Engineer: The target is an Hpt domain-containing protein from Mesonia: MKIYDLQQVKEMAGGDDDFVVEIVKAFLEELPPDINLMREAVENNNPELAYSVAHKMKPNLQIFGLELLENIKRLESWSKDRVTRKDILEDVSLIEKKVLLACESLKEDFQVI

The starting minibinder is: MTIEEKARYLYDALVDNRGKDAYKVFADFMKEVRGMNVEEAEEFVDSFIRIVEEEIAKNPELEEYKDYADQIADFGKFRIELMKKKLAQ

The two are predicted to dock like this:
């Protein structure tokens, strides 16, 4: 039922609960602008920008357990793999949905604004 | 152990386990950084990065561990920036 899984974040923080909070804060601060830039890049047919933002986002999508690895990889290699823009927009939409749901759930669970 | 010896130890642990416990190595890496001041932490992360680069140059097969090593180093750098922000306050 949870959209995210913090098991990897907690393991990587090594028992430092304050560091877990900082990682969550960085996610909440950075990912919403990143998904906006991701959509802009795809809508403007700019695969070079899509690569850059996808590459930046990928670690956080993995460690928060969003199960978006294949979707972000397709976006990252969009220009090289000649995947259609329609297919990539489907990946963008799923990434947006899960990231935004994760952000809302994290805010509730950590009560961070 | 010196800073460099600690960095070597953690790199060897990543490789010896063939990446199987990469997140455990990551956790141990962050525990070391937590016990350091900024200068020590920077030396530690820089040493780890240098070791990764040197070992891949010697044995290109080790490239397969680069993604894990890069993640470890990136989170080490992130923690250092937080430490610096706290000192600047």
């Amino acid at each position: 039922m949870k959209i995210y899984d913090l098991q990897q974040v907690k393991e990587m923080a090594g028992g430092d609960d304050d560091f877990v909070v900082e990682i969550v804060k960085a996610f909440l601060e950075e990912l919403p602008p990143d998904i906006n830039l991701m959509r802009e890049a795809v809508e403007n047919n700019n695969p070079e920008l899509a690569y850059s933002v996808a590459h930046k986002m990928k670690p956080n999508l993995q460690i928060f357990g969003l199960e978006l690895l294949e979707n972000i990889k397709r976006l990252e290699s969009w220009s090289k793999d000649r995947v259609t823009r329609k297919d990539i927009l489907e990946d963008v939409s799923l990434i947006e949905k899960k990231v935004l749901l994760a952000c809302e759930s994290l805010k509730e669970d950590f009560q961070v604004i | 152990m010196t800073i460099e010896e600690k960095a070597r130890y953690l790199y060897d642990a990543l490789v010896d386990n063939r990446g199987k416990d990469a997140y455990k190595v990551f956790a141990d890496f962050m525990k070391e950084v937590r016990g350091m001041n900024v200068e020590e932490a920077e030396e530690f992360v820089d040493s780890f990065i240098r070791i990764v680069e040197e070992e891949i140059a010697k044995n290109p097969e080790l490239e397969e561990y680069k993604d894990y090593a890069d993640q470890i180093a990136d989170f080490g750098k992130f923690r250092i920036e937080l430490m610096k922000k706290k000192l600047a306050q």

Analyst: All structures and binding effects here are computed from modelled interfaces, not measured.

Engineer: The starting binder has no reliable pose, so Phe26, on its second helix, has no defined contacts. Does Phe26Ala gain or lose affinity?

Analyst: It gains predicted affinity and becomes the best design so far. Ala26 only grazes target Met12, so the benefit may come from removing an obstructing ring.

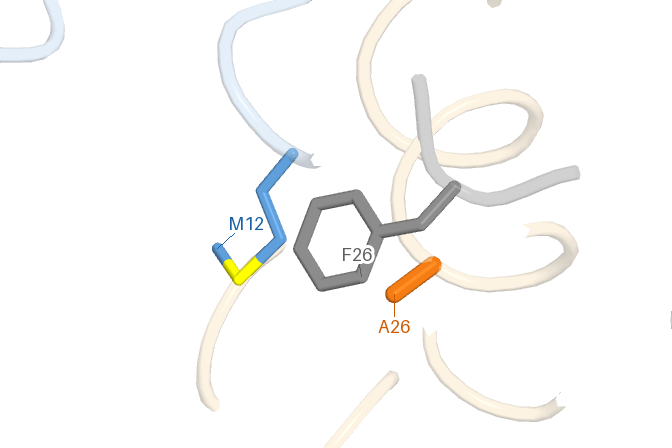
Phe26Ala beside target Met12, with the old side chain gray, the new one orange and the target residue blue. Here and below, any dashes link polar atoms that lie close in one sampled model; only those that persist from model to model count as bonds in the text.

Engineer: Binder Tyr23 rests against target Gln8 and hydrogen-bonds to it. Is Tyr23Phe likely to hurt?

Analyst: No, predicted binding stays about the same, and tyrosine remains. Phe23 contacts target Gln8, Glu11 and Met12, while binder Arg34 gains a hydrogen bond to target Ala13's backbone. The hydroxyl appears dispensable.

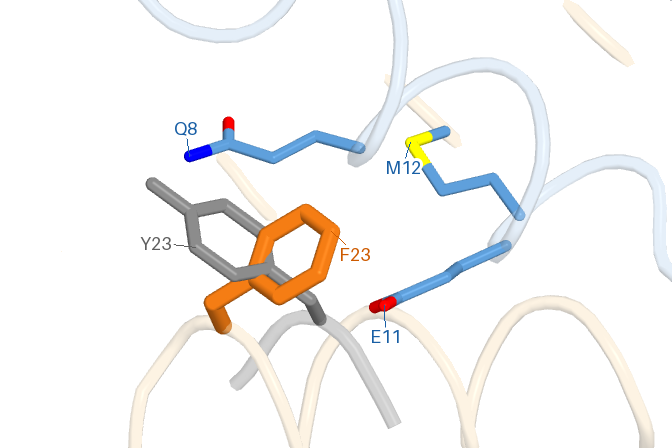
Tyr23Phe with target Gln8, Glu11 and Met12.

Engineer: Phe75, on the binder's fourth helix, lies against target Met12 and Ile63. What is the expected outcome of Phe75Arg?

Analyst: Much weaker predicted binding, so Phe75 stays. The mutant has no dependable pose, probably because a charge is costly to bury in this hydrophobic patch.

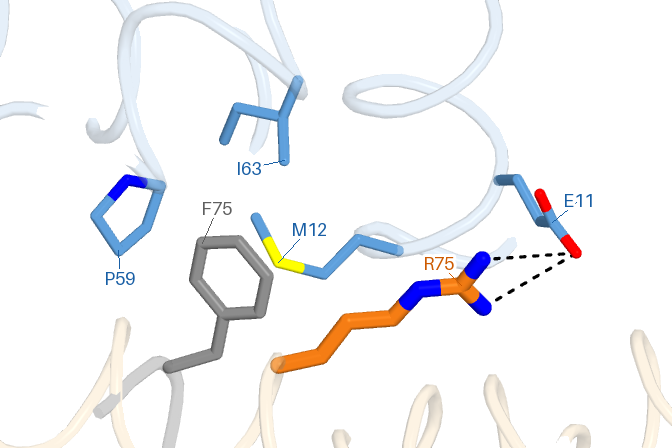
Phe75Arg with target Glu11, Met12, Pro59 and Ile63.

Engineer: Returning to binder Tyr23 and its contact with target Gln8, tell me whether Tyr23Ser gains or loses affinity.

Analyst: It loses predicted affinity and is dropped. The binder cannot be placed reliably. Since phenylalanine is tolerated, serine probably lacks the necessary nonpolar bulk.

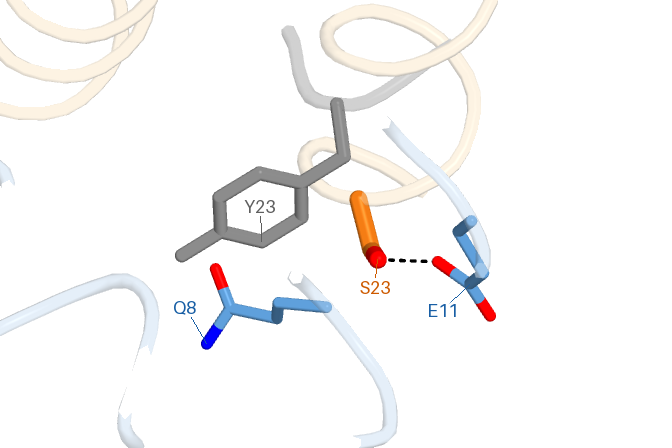
Tyr23Ser with target Gln8 and Glu11.

Engineer: Binder Gln71 leans on target Pro59. Would Gln71Leu hurt the interaction?

Analyst: No, it is predicted to change little, so Gln71 stays. Leucine touches target Met12, Pro59 and Ile63, but binder Tyr23 loses its hydrogen bond to target Gln8. Gains and losses may cancel.

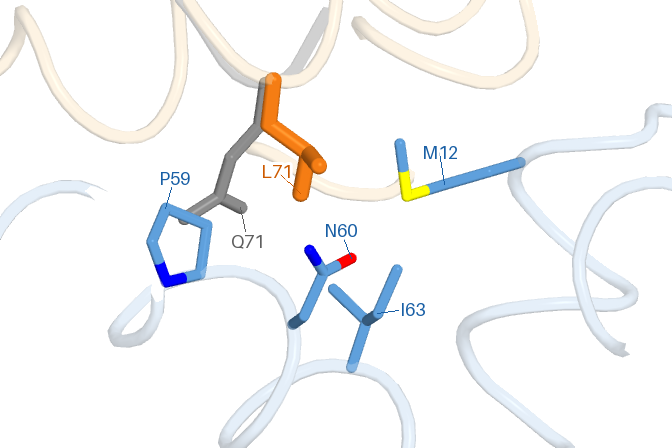
Gln71Leu with target Met12, Pro59, Asn60 and Ile63, the old binder overlaid on the new pose.

Engineer: Binder Phe78 covers target Phe19, Glu22, Ile23 and Ala26. What should I expect from Phe78Ile?

Analyst: Improved predicted binding, and the swap carries forward. Ile78 keeps those contacts except Ala26. Binder Leu82 now touches target Asp18, binder Lys86 forms a salt bridge with that aspartate, and binder Arg34 hydrogen-bonds to target Met12's backbone, though binder Tyr23 loses its bond to target Gln8. Isoleucine's compact shape may seat the helix better.

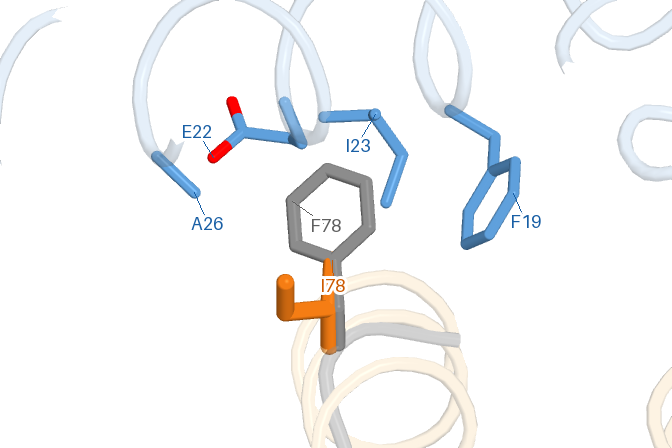
Phe78Ile with target Phe19, Glu22, Ile23 and Ala26, the old binder overlaid on the new pose.

Engineer: Binder Leu82 sits against target Asp18 and Phe19. Does Leu82Lys gain or lose affinity?

Analyst: It loses predicted affinity, so leucine stays. Lys82 forms a salt bridge with target Asp16 and touches Glu22, but leaves Phe19, and binder Lys86 loses its bridge to target Asp18. The new charge pair apparently cannot repay those losses.

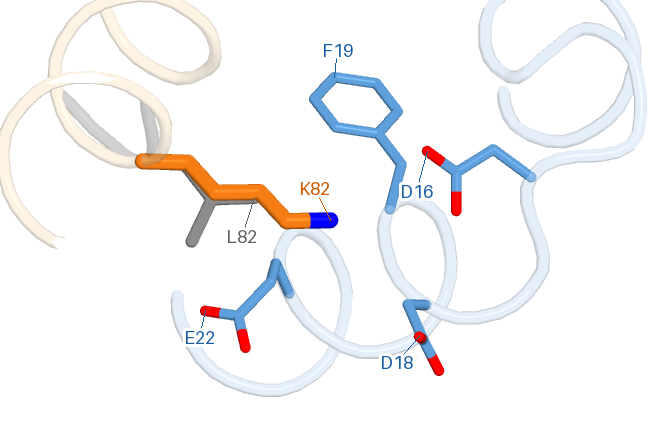
Leu82Lys with target Asp16, Asp18, Phe19 and Glu22, the old binder overlaid on the new pose.

Engineer: Binder Ala27 just brushes target Met12. Is Ala27Val together with that same Leu82Lys likely to hurt?

Analyst: Yes, predicted binding weakens, and neither is kept. Val27 contacts target Glu11 and Met12, and binder Met30 also reaches that methionine. Lys82 takes over binder Lys86's bridge to target Asp18 and again leaves Phe19. Lysine is the likely liability, although valine's own effect is not isolated.

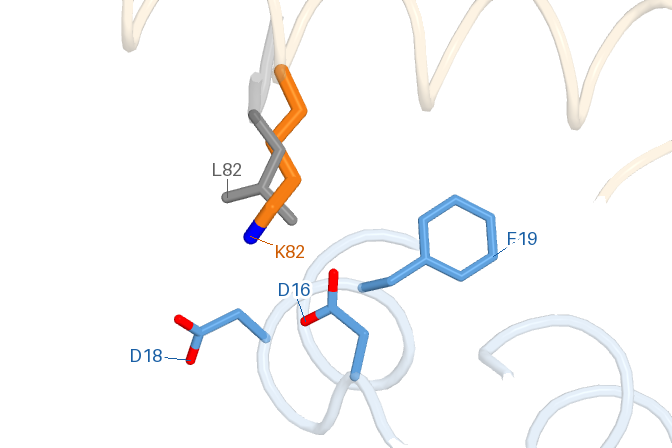
Leu82Lys with target Asp16, Asp18 and Phe19.

Engineer: Binder Lys86 forms salt bridges with target Asp16 and Asp18. What is expected of Lys86Arg?

Analyst: A large predicted improvement, making this the best design so far. Arg86 bridges the same aspartates, while binder Tyr23 loses contact with target Ile63. The contacts alone do not explain the gain; arginine's broad guanidinium group may span the two carboxylates better.

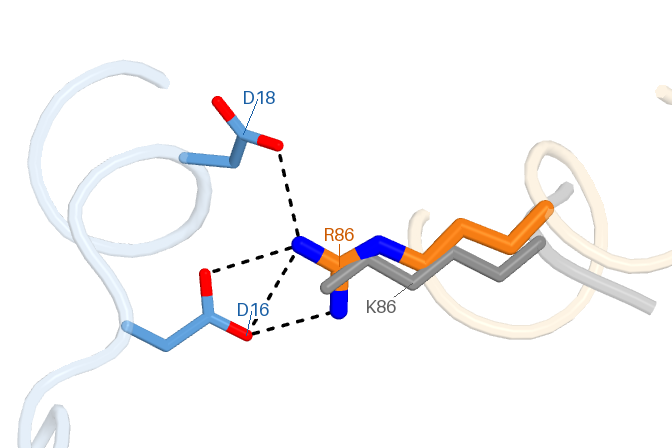
Lys86Arg with target Asp16 and Asp18.

Engineer: Binder Ile78 nestles against target Phe19, Glu22 and Ile23. Does the reversal, Ile78Phe, gain or lose affinity?

Analyst: It loses a great deal of predicted affinity, so Ile78 stays. The ring meets target Phe19, Ile23 and Ala26, and the pose shifts. Binder Gln71 gains a hydrogen bond to target Gln62, and binder Phe75 reaches target Pro59. However, binder Asp67 leaves target His55, and binder Tyr68 loses its hold on target Pro59 and Gln62. The ring seems to displace the helix's far end.

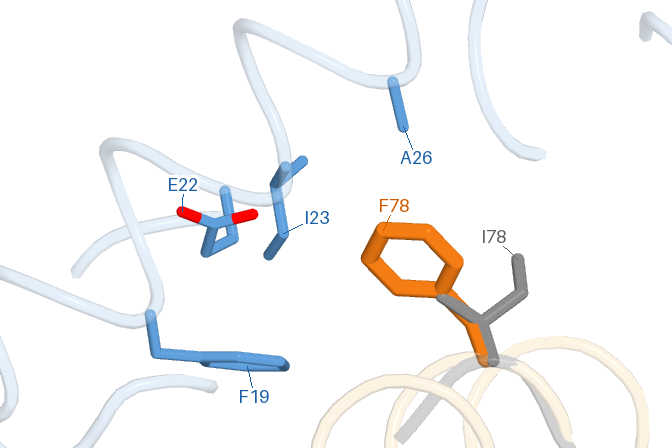
Ile78Phe with target Phe19, Glu22, Ile23 and Ala26, the old binder overlaid on the new pose.

Engineer: Binder Ala26 now rests on target Met12. Would Ala26Met hurt?

Analyst: No, predicted binding is about level, and alanine remains. Met26 touches target Met12 and Ile63. A flexible chain may fit where the original rigid ring does not.

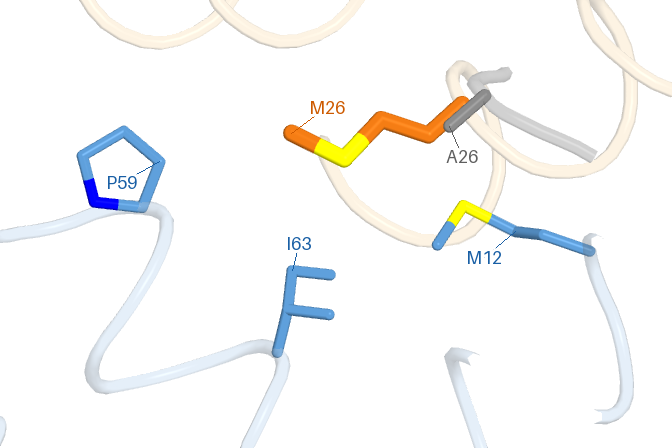
Ala26Met with target Met12, Pro59 and Ile63.

Engineer: With binder Ile78 still against target Phe19, Glu22 and Ile23, what is the expected outcome of Ile78Leu?

Analyst: Diminished predicted binding, so it is set aside. Leucine touches the same residues, and binder Gln71 even gains a hydrogen bond to target Pro59's backbone. These contacts leave the loss unexplained; isoleucine's branch near the backbone may fit better.

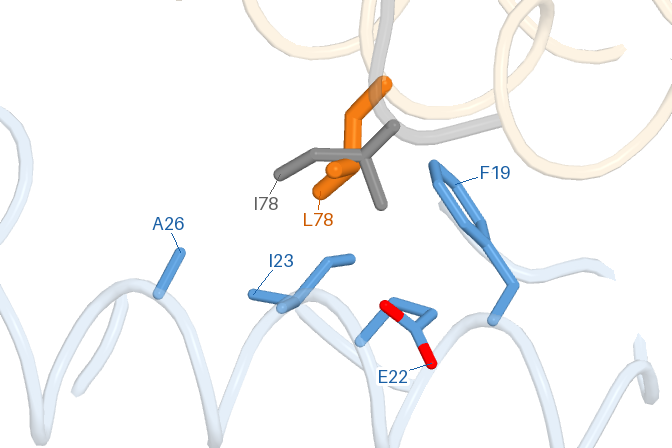
Ile78Leu with target Phe19, Glu22, Ile23 and Ala26.

Engineer: Binder Asp67 touches target His55 and Pro59, forms a salt bridge with target Lys58 and lies near target Glu76. Does Asp67Gly gain or lose affinity?

Analyst: It gains predicted affinity and carries forward. Gly67 makes a backbone hydrogen bond to target His55, and binder Gln71 bonds to target Pro59's backbone. A closer approach and relief from the glutamate's repulsion may outweigh the lost salt bridge.

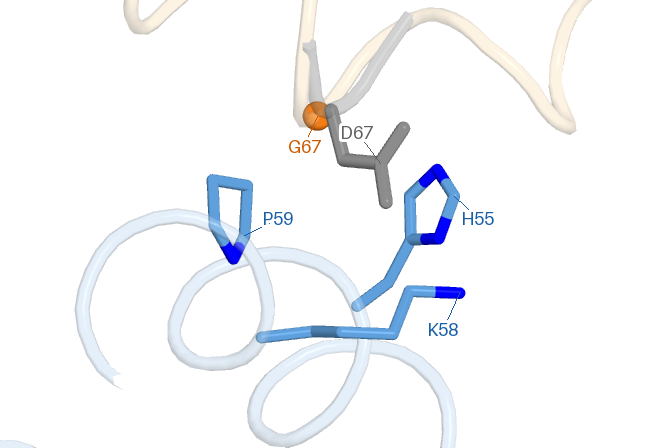
Asp67Gly with target His55, Lys58 and Pro59.

Engineer: Binder Arg86 pairs with target Asp16 and Asp18. Is Arg86Glu likely to hurt?

Analyst: Yes, predicted binding falls, so arginine stays. Glu86 makes no lasting target contact, probably because the aspartates repel it. Binder Phe75 picks up target Phe19, while binder Ile78 loses target Ile23.

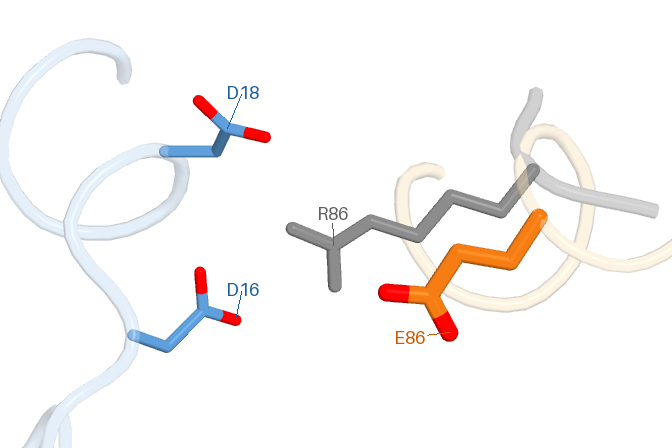
Arg86Glu with target Asp16 and Asp18.

Engineer: Binder Tyr23 touches target Gln8, while binder Arg79 forms a salt bridge with target Asp16 and lies against target Phe19. What should I expect from Tyr23Met with Arg79Gly?

Analyst: Improved predicted binding; this mutant becomes the best design so far. Met23 contacts target Gln8 and Ile63. Gly79 gives up the bridge and only skims target Phe19, and binder Gln71 loses its bond to target Pro59. Added hydrophobic contact or reduced crowding could help, but neither swap can be credited alone.

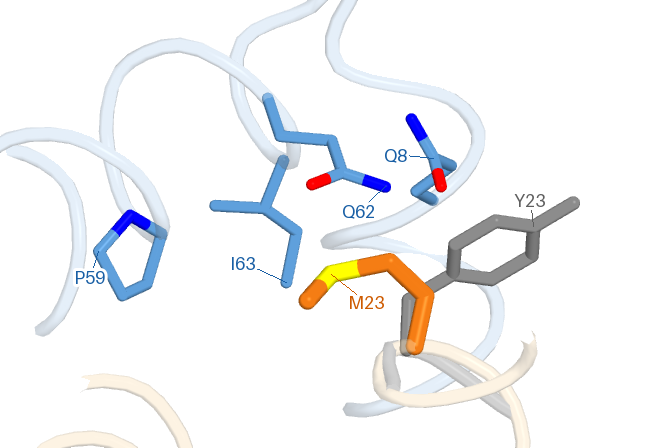
Tyr23Met with target Gln8, Pro59, Gln62 and Ile63.

Engineer: Binder Phe75 now contacts target Met12, Ile23 and Ile63. Does Phe75Tyr gain or lose affinity?

Analyst: Neither; predicted affinity is about unchanged, and Phe75 stays. Tyrosine keeps those contacts and adds a hydrogen bond to target Asn60, which may merely repay the cost of taking its hydroxyl out of water.

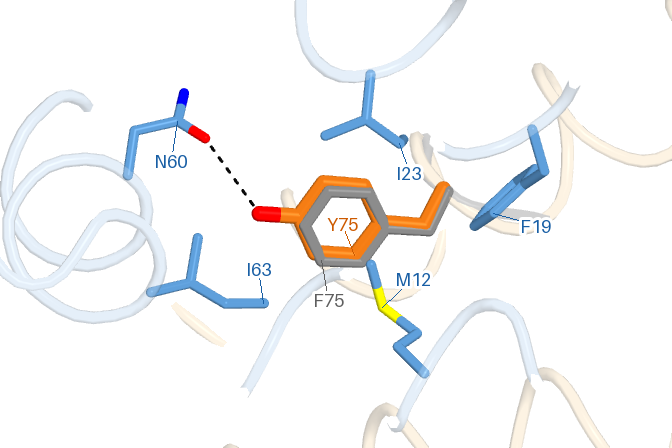
Phe75Tyr with target Met12, Phe19, Ile23, Asn60 and Ile63.

Engineer: Binder Tyr68 lies across target Lys58 and Pro59 and hydrogen-bonds to target Gln62. Would Tyr68Glu hurt?

Analyst: Yes, it is predicted to, and it is dropped. Glu68 only grazes those residues, and binder Glu64 loses its backbone hydrogen bond to target His55. Binder Met23 and Ala27 reach target Met12, and binder Gln71 regains its bond to target Pro59, but these apparently cannot replace the ring's broad contact.

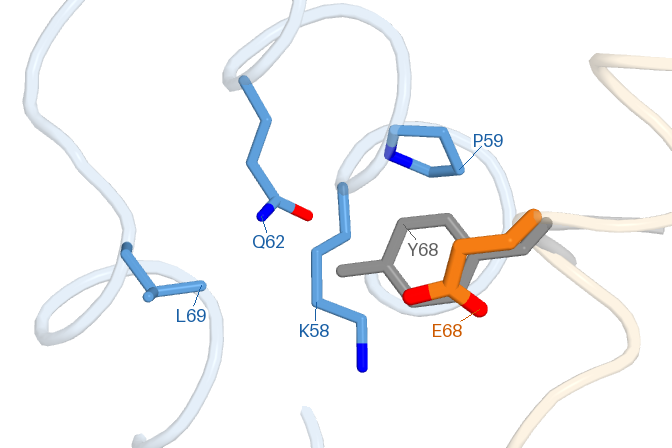
Tyr68Glu with target Lys58, Pro59, Gln62 and Leu69.

Engineer: Which design is best overall?

Analyst: The one carrying Tyr23Met, Phe26Ala, Asp67Gly, Phe78Ile, Arg79Gly and Lys86Arg. Its interface is confidently modelled, and it is predicted to bind far better than the start: MTIEEKARYLYDALVDNRGKDAMKVAADFMKEVRGMNVEEAEEFVDSFIRIVEEEIAKNPELEEYKGYADQIADFGKIGIELMKKRLAQ

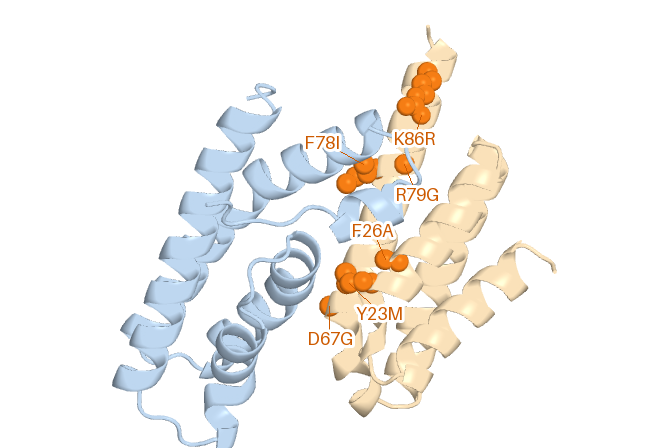
The final complex, with the target pale blue, the binder pale orange and side chains that differ from the start as orange spheres.

Engineer: What does this target want from a binder?

Analyst: The predictions favor an interface carried mainly by the binder's fourth helix. That means an aromatic ring at 75 against target Met12, Ile23 and Ile63, isoleucine at 78 and leucine at 82 around target Phe19, and arginine at 86 for target Asp16 and Asp18. At the helix's other end, they favor glycine at 67 beside target His55 and tyrosine at 68 across target Lys58, Pro59 and Gln62. On the binder's second helix, 23 suits a sizeable, largely nonpolar side chain, and 26 a small or flexible one.

They disfavor phenylalanine at binder position 26, phenylalanine or leucine at 78, serine at 23, glutamate at 68 or 86, and positive charge in place of the hydrophobic side chains at 75 and 82.